The DUF551 domain-containing protein poses a mixed chemical problem: its site combines acidic loops, which are costly to strip of water, with aromatic side chains and exposed backbone. A binder has to cover the nonpolar surface while satisfying the polar groups around it.

Target: MKWNKFALRKTDEEEKQYFGTDEIWSEPVPDSEEMVLVSDGVTIWLDEWYSDTDGANLMDSDALGLYWMPLPELPKEVNNDSEV

Starting antibody Fv: VH: EVQLVESGGGLVQPGGSLRLSCAASGFTFSTFYMNWVRQAPGKGLEWVGEIENEDNSYTTHYAESVKGRFTISRDDSKNSLYLQMNSLKTEDTAVYYCARGGIPHYGIPPGRRINAPWGQGTTVTVSS VL: DIVMTQTPLSLSVTPGQPASISCKSSQSLQKRRRYTSLNWVLQKPGQSPQRLIYEASNRFSGVPDRFSGSGSGTDFTLKISRVEAEDVGVYYCMQTLGLHTFGQGTKLEIK

The predicted pose of the binder on its target:
Amino acid sequence: MKWNKFALRKTDEEEKQYFGTDEIWSEPVPDSEEMVLVSDGVTIWLDEWYSDTDGANLMDSDALGLYWMPLPELPKEVNNDSEV
Amino acid sequence: EVQLVESGGGLVQPGGSLRLSCAASGFTFSTFYMNWVRQAPGKGLEWVGEIENEDNSYTTHYAESVKGRFTISRDDSKNSLYLQMNSLKTEDTAVYYCARGGIPHYGIPPGRRINAPWGQGTTVTVSS
Amino acid sequence: DIVMTQTPLSLSVTPGQPASISCKSSQSLQKRRRYTSLNWVLQKPGQSPQRLIYEASNRFSGVPDRFSGSGSGTDFTLKISRVEAEDVGVYYCMQTLGLHTFGQGTKLEIK
């Protein structure tokens, strides 16, 4: 698994018309309301990607320059009772 | 360049009906929420309502003062926003503006939004 | 409905001096931990309104940095650090947490 970076890039003319912004988050970005792992290169913590009509960012931190990756799948418990 | 142009204003008697239009250009109309805002003579701004985009099922929201009497619609193929006003009252006398709203999108950073001018307005007068 | 109350309703300011406008909501505008559904709008004389600030403190692109917004919960402030002649007009706060509502407006004039 590999860390993604929260970075901005300039919009082209089509993107300006579509989004109404001069810059957008470089893909990949999390889905709306997705909890993700976040890092500054020293520590790791959880935060949420939130968006509404005013923009998208992390809830508790400014994302620019930080790193992220999706949460791992939850552990799956498999119970098979064997007679022997 | 973003441009919004309202039309359809005029003089109407109380109880009458009127339909306003707003023609949009210079942006991808279909992706944005759109708003109607009005301003009575010598008064402040009053939000009238909002219509969401297709991805959000064109959901509409209205100020209590107009709910049940006004209907917002849009035609994305014509880049046009509409306001149907029924059962008009003298209190509905105002300049009516259309305004581009936002879009809820996970890729749009805060503080980078290009300001879009409102329309110049169209005047509705409700008088006997 | 959320009531928005602005003070003062009128300001007369010498060019180059600061100006401050207060806006109070009848209930908290906190949407989430970081998100506050408060905007500021300016209507210059003879013009259509234009947006200045969203989410209490974020300037729209192209808005001069002498404009700053602050506040949380129910109490908000718009400040102009050095008023210029082009800043004259009526300033409105607007909430978007519920059905949108505006404050009464604050008219800014130059002495």

All structures and binding changes here are computed, not measured. Numbering is sequential along each chain. Binder residues are marked HC (heavy chain) or LC (light chain), and unmarked residues are the target's.

## Variant 1

Predicted binding change for HC F32W + HC I114A: a large decrease. In CDR-H1, tryptophan trades packing against Tyr18 for a hydrogen bond to its backbone. In CDR-H3, alanine keeps the backbone bond to Gly20 but loses isoleucine's contact with Lys16 and Gly20 through Asp22. Either loss of packing could contribute.

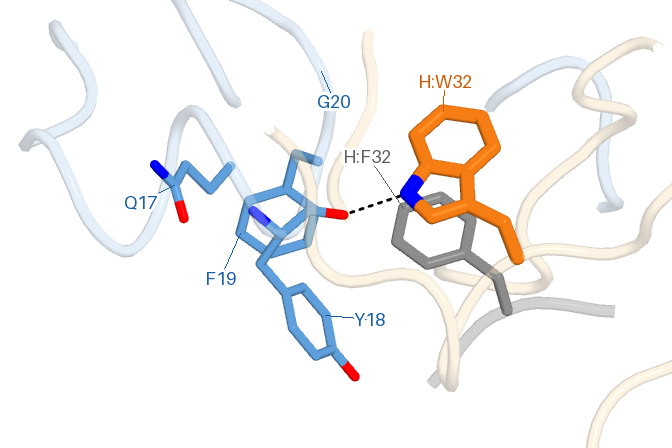
HC F32W, with the old side chain gray, the new one orange, and target Gln17 through Gly20 blue. Here and below, any dashes link polar atoms that lie close in one sampled model; the text follows the consensus of the predictions, so the two can differ.

## Variant 2

The predicted affinity of HC G26T + HC I103Y + HC P110N is far lower than the starting design's. Beforehand, HC Gly26 grazes Gln17, HC Ile103 rests against Phe19 and HC Pro110 meets Asn57. The variant cannot be placed reliably, so contacts offer no explanation.

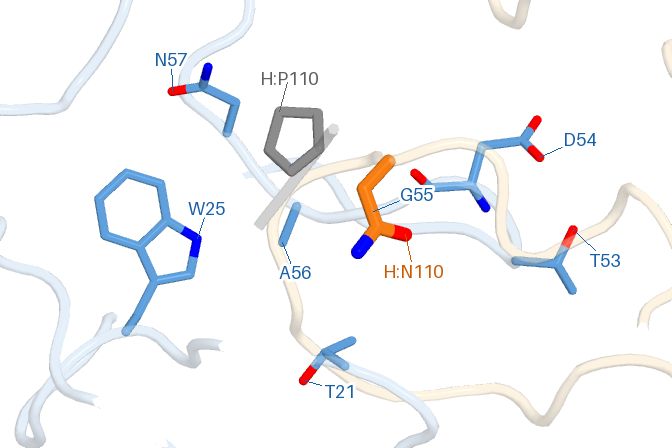
HC P110N, superposed on the earlier pose, with target Trp25 and Thr53 through Asn57.

## Variant 3

HC I108T + HC R112N + LC R33H is predicted to impair binding severely. The mutations replace a hydrophobic partner of Phe19 and two arginines paired with Glu23 and Asp60. Losing nonpolar surface and positive charge together may be costly, but the new pose is uncertain.

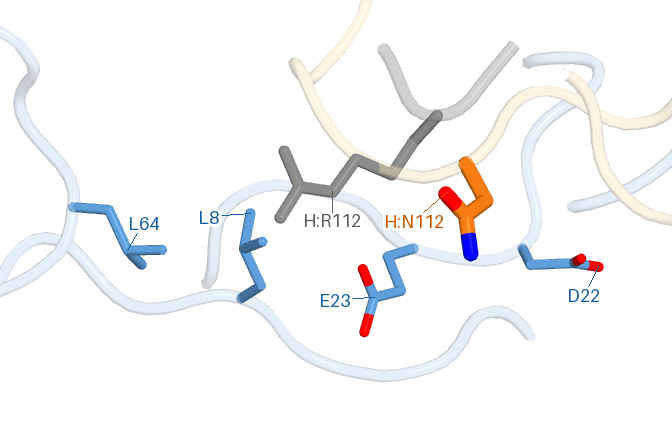
HC R112N with target Leu8, Asp22, Glu23 and Leu64.

## Variant 4

The binder with HC H105F + HC I108N + LC K31I is expected to bind far less tightly than the start. Both original HC residues touch Phe19, and LC Lys31 pairs with Asp52. Asparagine plausibly suits the ring poorly, and isoleucine cannot form a salt bridge, though no dependable pose supports either explanation.

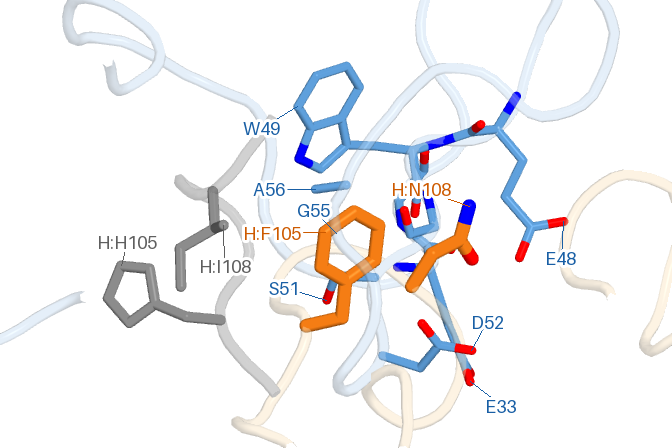
HC I108N + HC H105F, superposed on the earlier pose, with target Glu48 through Asp52.

## Variant 5

HC G102P + HC R112K: a worse predicted binder. Proline gains packing against Thr53, while lysine keeps the backbone bond to Asp22 but loses Glu23. Between them, HC Tyr106 and HC Gly107 lose their backbone bonds to Trp49 and Trp25, suggesting that CDR-H3 settles less well.

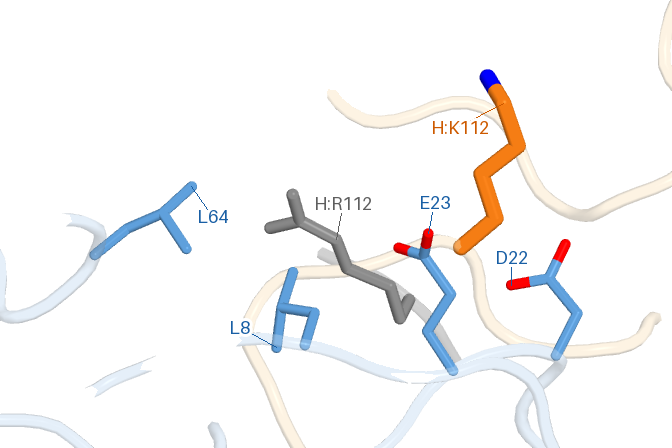
HC R112K with target Leu8, Asp22, Glu23 and Leu64.

## Variant 6

Predicted binding change for HC G107L + HC R113Q + LC A56V: an increase. HC Gly107 offers only a backbone bond to Trp25. Leucine keeps it and adds packing against Phe19, Ile24, Glu27 and Val29. HC Gln113 gives up the Asp54 salt bridge, and LC position 56 makes no lasting contact before or after. Covering a largely nonpolar patch is the likeliest benefit, although leucine is not tested alone. All three mutations carry forward.

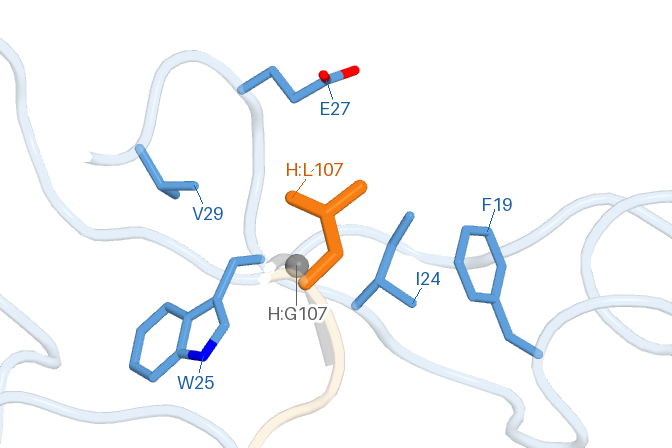
HC G107L with target Phe19, Ile24, Trp25, Glu27 and Val29.

## Variant 7

The predicted affinity of HC Y106D + HC I114L is higher than that of the best design so far. Aspartate gives up tyrosine's Val29 contact, keeps the backbone bond to Trp49, and hydrogen-bonds to Ser51 and the Ser32 backbone. These donors may explain how a carboxylate suits an acidic target.

HC Ile114 has no stable contact in variant 6, whereas leucine restores packing along Lys16 and Gly20 through Asp22, plus the Gly20 backbone bond. Either mutation may help, and both carry forward into the new best design so far.

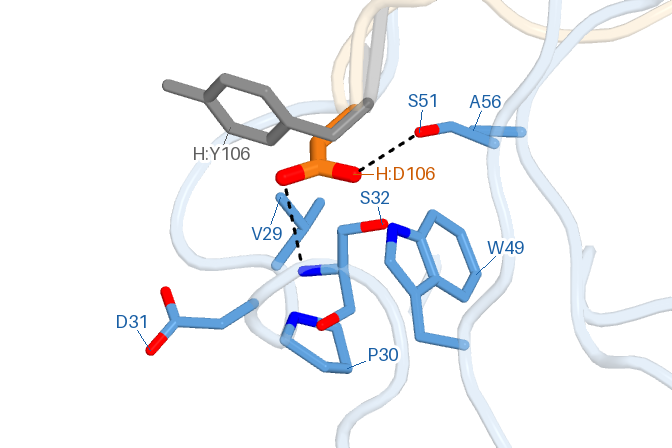
HC Y106D with target Val29, Ser32, Trp49 and Ser51.

## Variant 8

HC R112T + LC K31N appears to leave predicted binding about the same. Threonine loses the Glu23 salt bridge but retains packing there and the Asp22 backbone bond. Asparagine replaces salt bridges to Asp52 and Asp54 with hydrogen bonds, while LC Arg33 picks up Asp52, perhaps compensating. Neither mutation is kept.

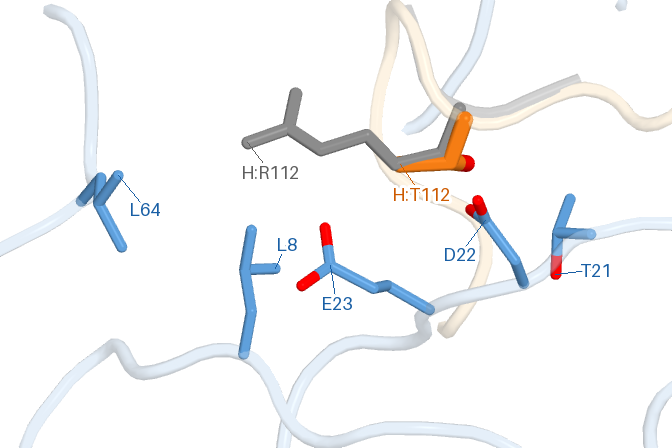
HC R112T with target Thr21, Asp22 and Glu23.

## Variant 9

The binder with HC T28L + HC P109H + LC R34Y is expected to bind less tightly than the best design so far. Leucine loses threonine's side-chain hydrogen bond to the Gln17 backbone. Histidine retains proline's contacts with Leu8 and Trp25, but not Glu23 and Ile24. Tyrosine's packing against Ser61 and Asp62 apparently fails to compensate.

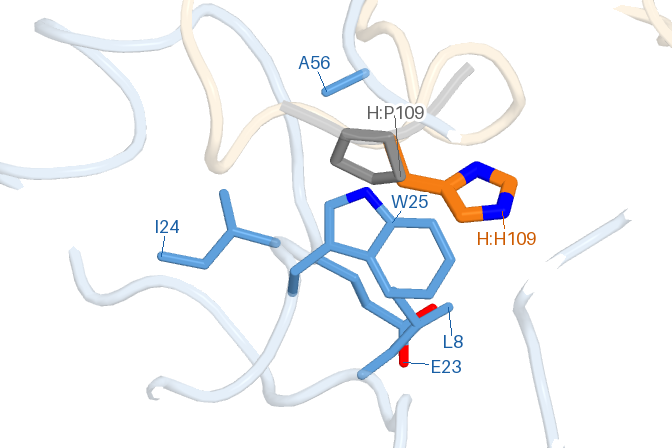
HC P109H with target Leu8, Glu23, Ile24 and Trp25.

## Variant 10

HC T28I + HC I108A: a worse predicted binder. Both positions keep their backbone bonds, to Gln17 and Ala56 respectively. Isoleucine adds packing against Gln17 but has no hydroxyl to bond with it, and alanine falls short of Phe19. Backbone pairing alone seems insufficient.

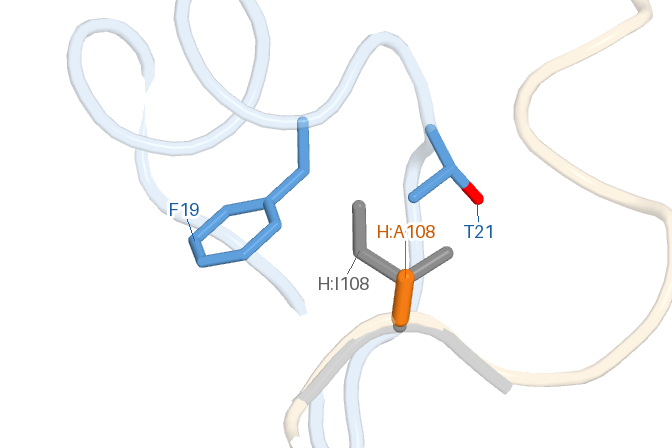
HC I108A with target Phe19 and Thr21.

## Variant 11

Predicted binding change for HC G26F + HC F32M + LC R33Y: a large decrease. HC position 26 and LC position 33 only skim the target before and after. Methionine keeps Phe19 but loses the ring's contacts with Tyr18 and Gly20, and HC Ile103 leaves Phe19. Thinner packing around these aromatics is a plausible cause.

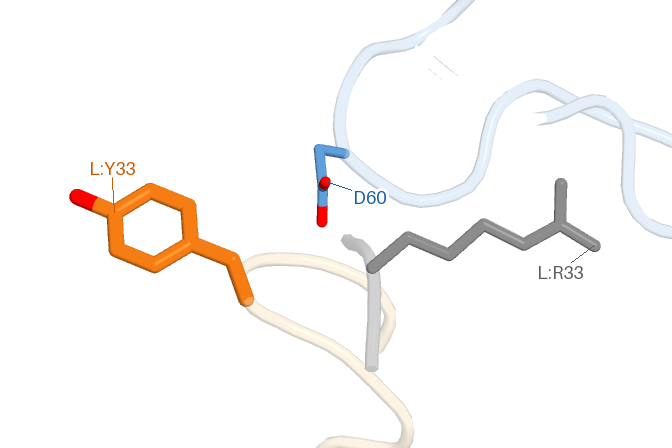
LC R33Y with target Asp60, the old binder superposed on the new pose.

## Variant 12

The predicted affinity of HC T31Y + HC L107F is far lower than that of the best design so far. Tyrosine hydrogen-bonds to Tyr18 but loses threonine's bond to its backbone. Phenylalanine keeps leucine's contacts and adds Ile24, so local contacts explain little. Elsewhere, HC Thr28 loses Tyr18, HC Ile103 loses Phe19 and HC Arg112 loses Asp22, suggesting that added bulk displaces the loops.

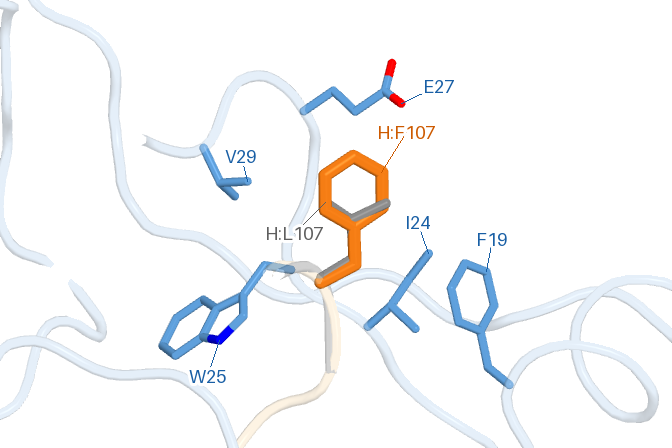
HC L107F with target Phe19, Ile24, Trp25, Glu27 and Val29.

## Variant 13

HC P110T + LC Y35S appears to have little effect on predicted binding. Where proline rests against Asn57, threonine hydrogen-bonds to it and pairs with the Ala56 backbone, an option widened by the amide hydrogen that proline lacks. Serine loses tyrosine's Asn57 contacts, and HC Phe32 leaves Tyr18 and Phe19. Gains and losses may cancel, and neither mutation is kept.

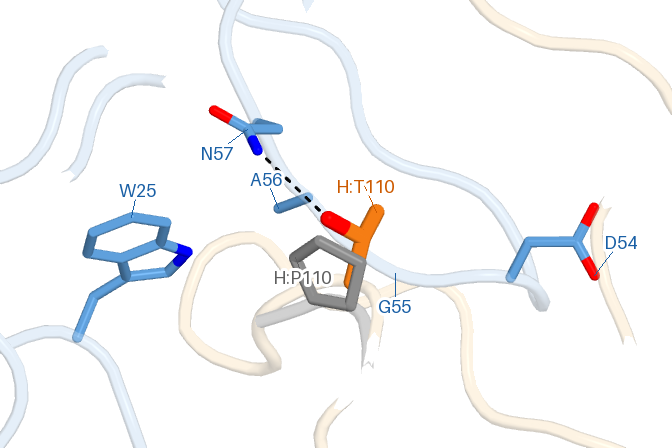
HC P110T with target Gly55, Ala56 and Asn57.

## Variant 14

The binder with HC T28I + HC L107N is expected to bind less tightly than the best design so far. Isoleucine again removes the hydroxyl bond to Gln17. Asparagine keeps the Trp25 backbone bond but loses packing against Phe19, Glu27 and Val29. Its size resembles leucine's, so polarity is a plausible problem.

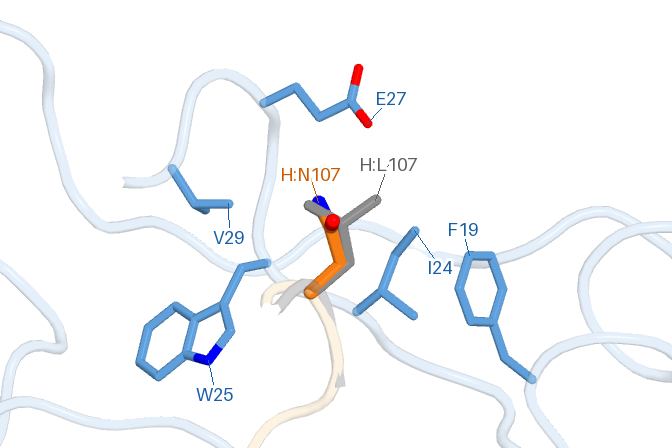
HC L107N with target Phe19, Trp25, Glu27 and Val29.

## Variant 15

HC F27L + HC G102Y + LC R33K: a worse predicted binder. Leucine largely loses phenylalanine's Gln17 contact, and LC Tyr35 shifts its packing from Asn57 to Asp54. Yet HC Tyr102 engages Asp52 and Thr53, and lysine settles against Asp60, both replacing glancing contacts. This mixture does not clearly explain the decline.

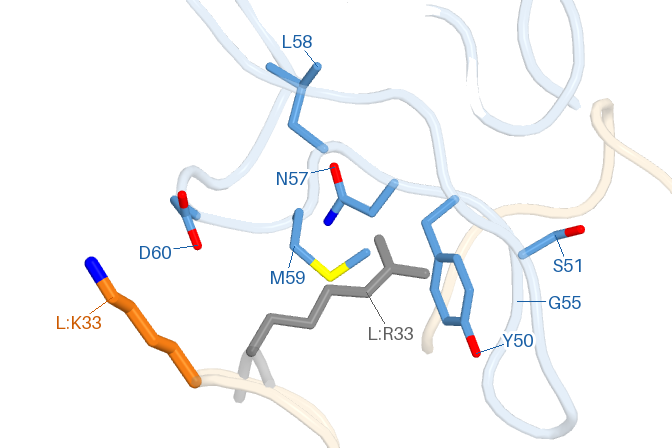
LC R33K with target Asn57 through Asp60.

## Variant 16

Predicted binding change for HC R112K + LC Y35V: a decrease. Lysine preserves the Glu23 salt bridge but loses packing there and the Asp22 backbone bond. Valine touches Tyr50 instead of bonding to Asn57. Either loss may matter, even with charge conserved.

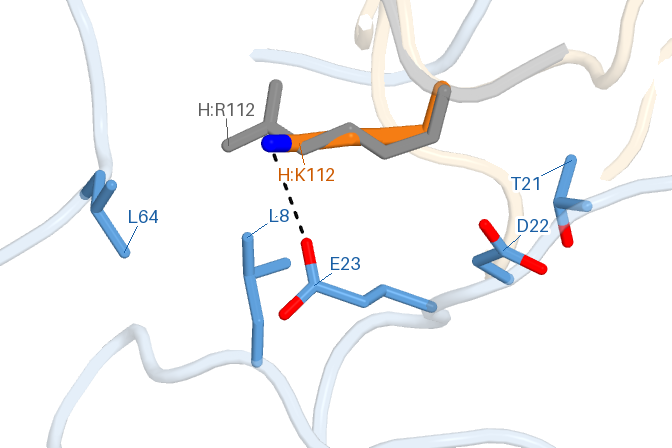
HC R112K with target Thr21, Asp22 and Glu23.

## Variant 17

The predicted affinity of HC Q113T + LC R32V is about the same as that of the best design so far. HC position 113 stays at the fringe near Gly20 and Thr21, and valine meets Met59 as arginine does, suggesting that this contact needs no charge. Neither mutation is kept.

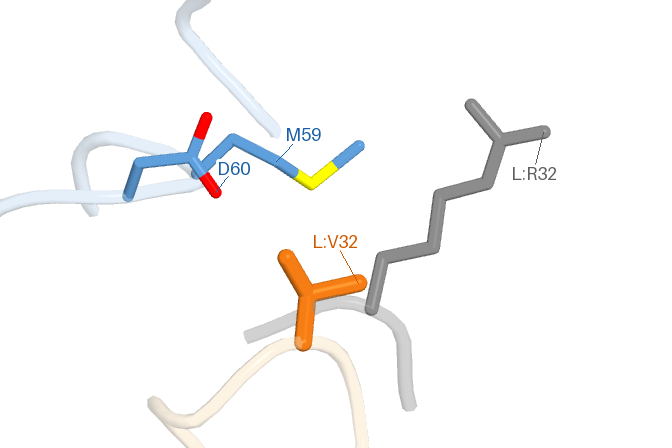
LC R32V with target Met59 and Asp60.

## What the predictions favor

The overall best is variant 7, carrying HC Y106D + HC G107L + HC R113Q + HC I114L + LC A56V. It is predicted to bind far better than the start, with a confidently modelled interface.

Final sequence: VH: EVQLVESGGGLVQPGGSLRLSCAASGFTFSTFYMNWVRQAPGKGLEWVGEIENEDNSYTTHYAESVKGRFTISRDDSKNSLYLQMNSLKTEDTAVYYCARGGIPHDLIPPGRQLNAPWGQGTTVTVSS VL: DIVMTQTPLSLSVTPGQPASISCKSSQSLQKRRRYTSLNWVLQKPGQSPQRLIYEVSNRFSGVPDRFSGSGSGTDFTLKISRVEAEDVGVYYCMQTLGLHTFGQGTKLEIK

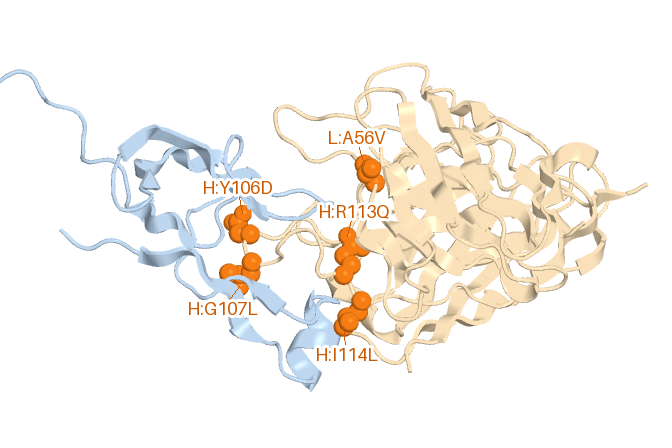
The final complex, with the target pale blue, the binder pale orange and the mutated side chains as orange spheres.

Because the mutations come in groups, individual preferences are inferences. The predictions favor a CDR-H3 that pairs with the target's backbone and covers it with aliphatic side chains: HC Ile103, HC Leu107 and HC Ile108 around Phe19, HC Pro109 against Trp25, and HC Leu114 beside Gly20. At HC position 106, they favor a short hydrogen-bond acceptor facing Ser32 and Ser51. In CDR-H1, they favor the hydroxyls of HC Thr28 and HC Thr31 and the rings of HC Phe27 and HC Phe32 along Gln17 through Gly20.

Despite the target's acidity, positive charge seems replaceable at HC positions 112 and 113 and LC positions 31 and 32, although both variants with HC Lys112 fare worse. The predictions argue against small or polar residues at HC position 108, polar or bulkier aromatic ones at HC position 107, alanine at HC position 114, and replacing the CDR-H1 threonines with larger side chains.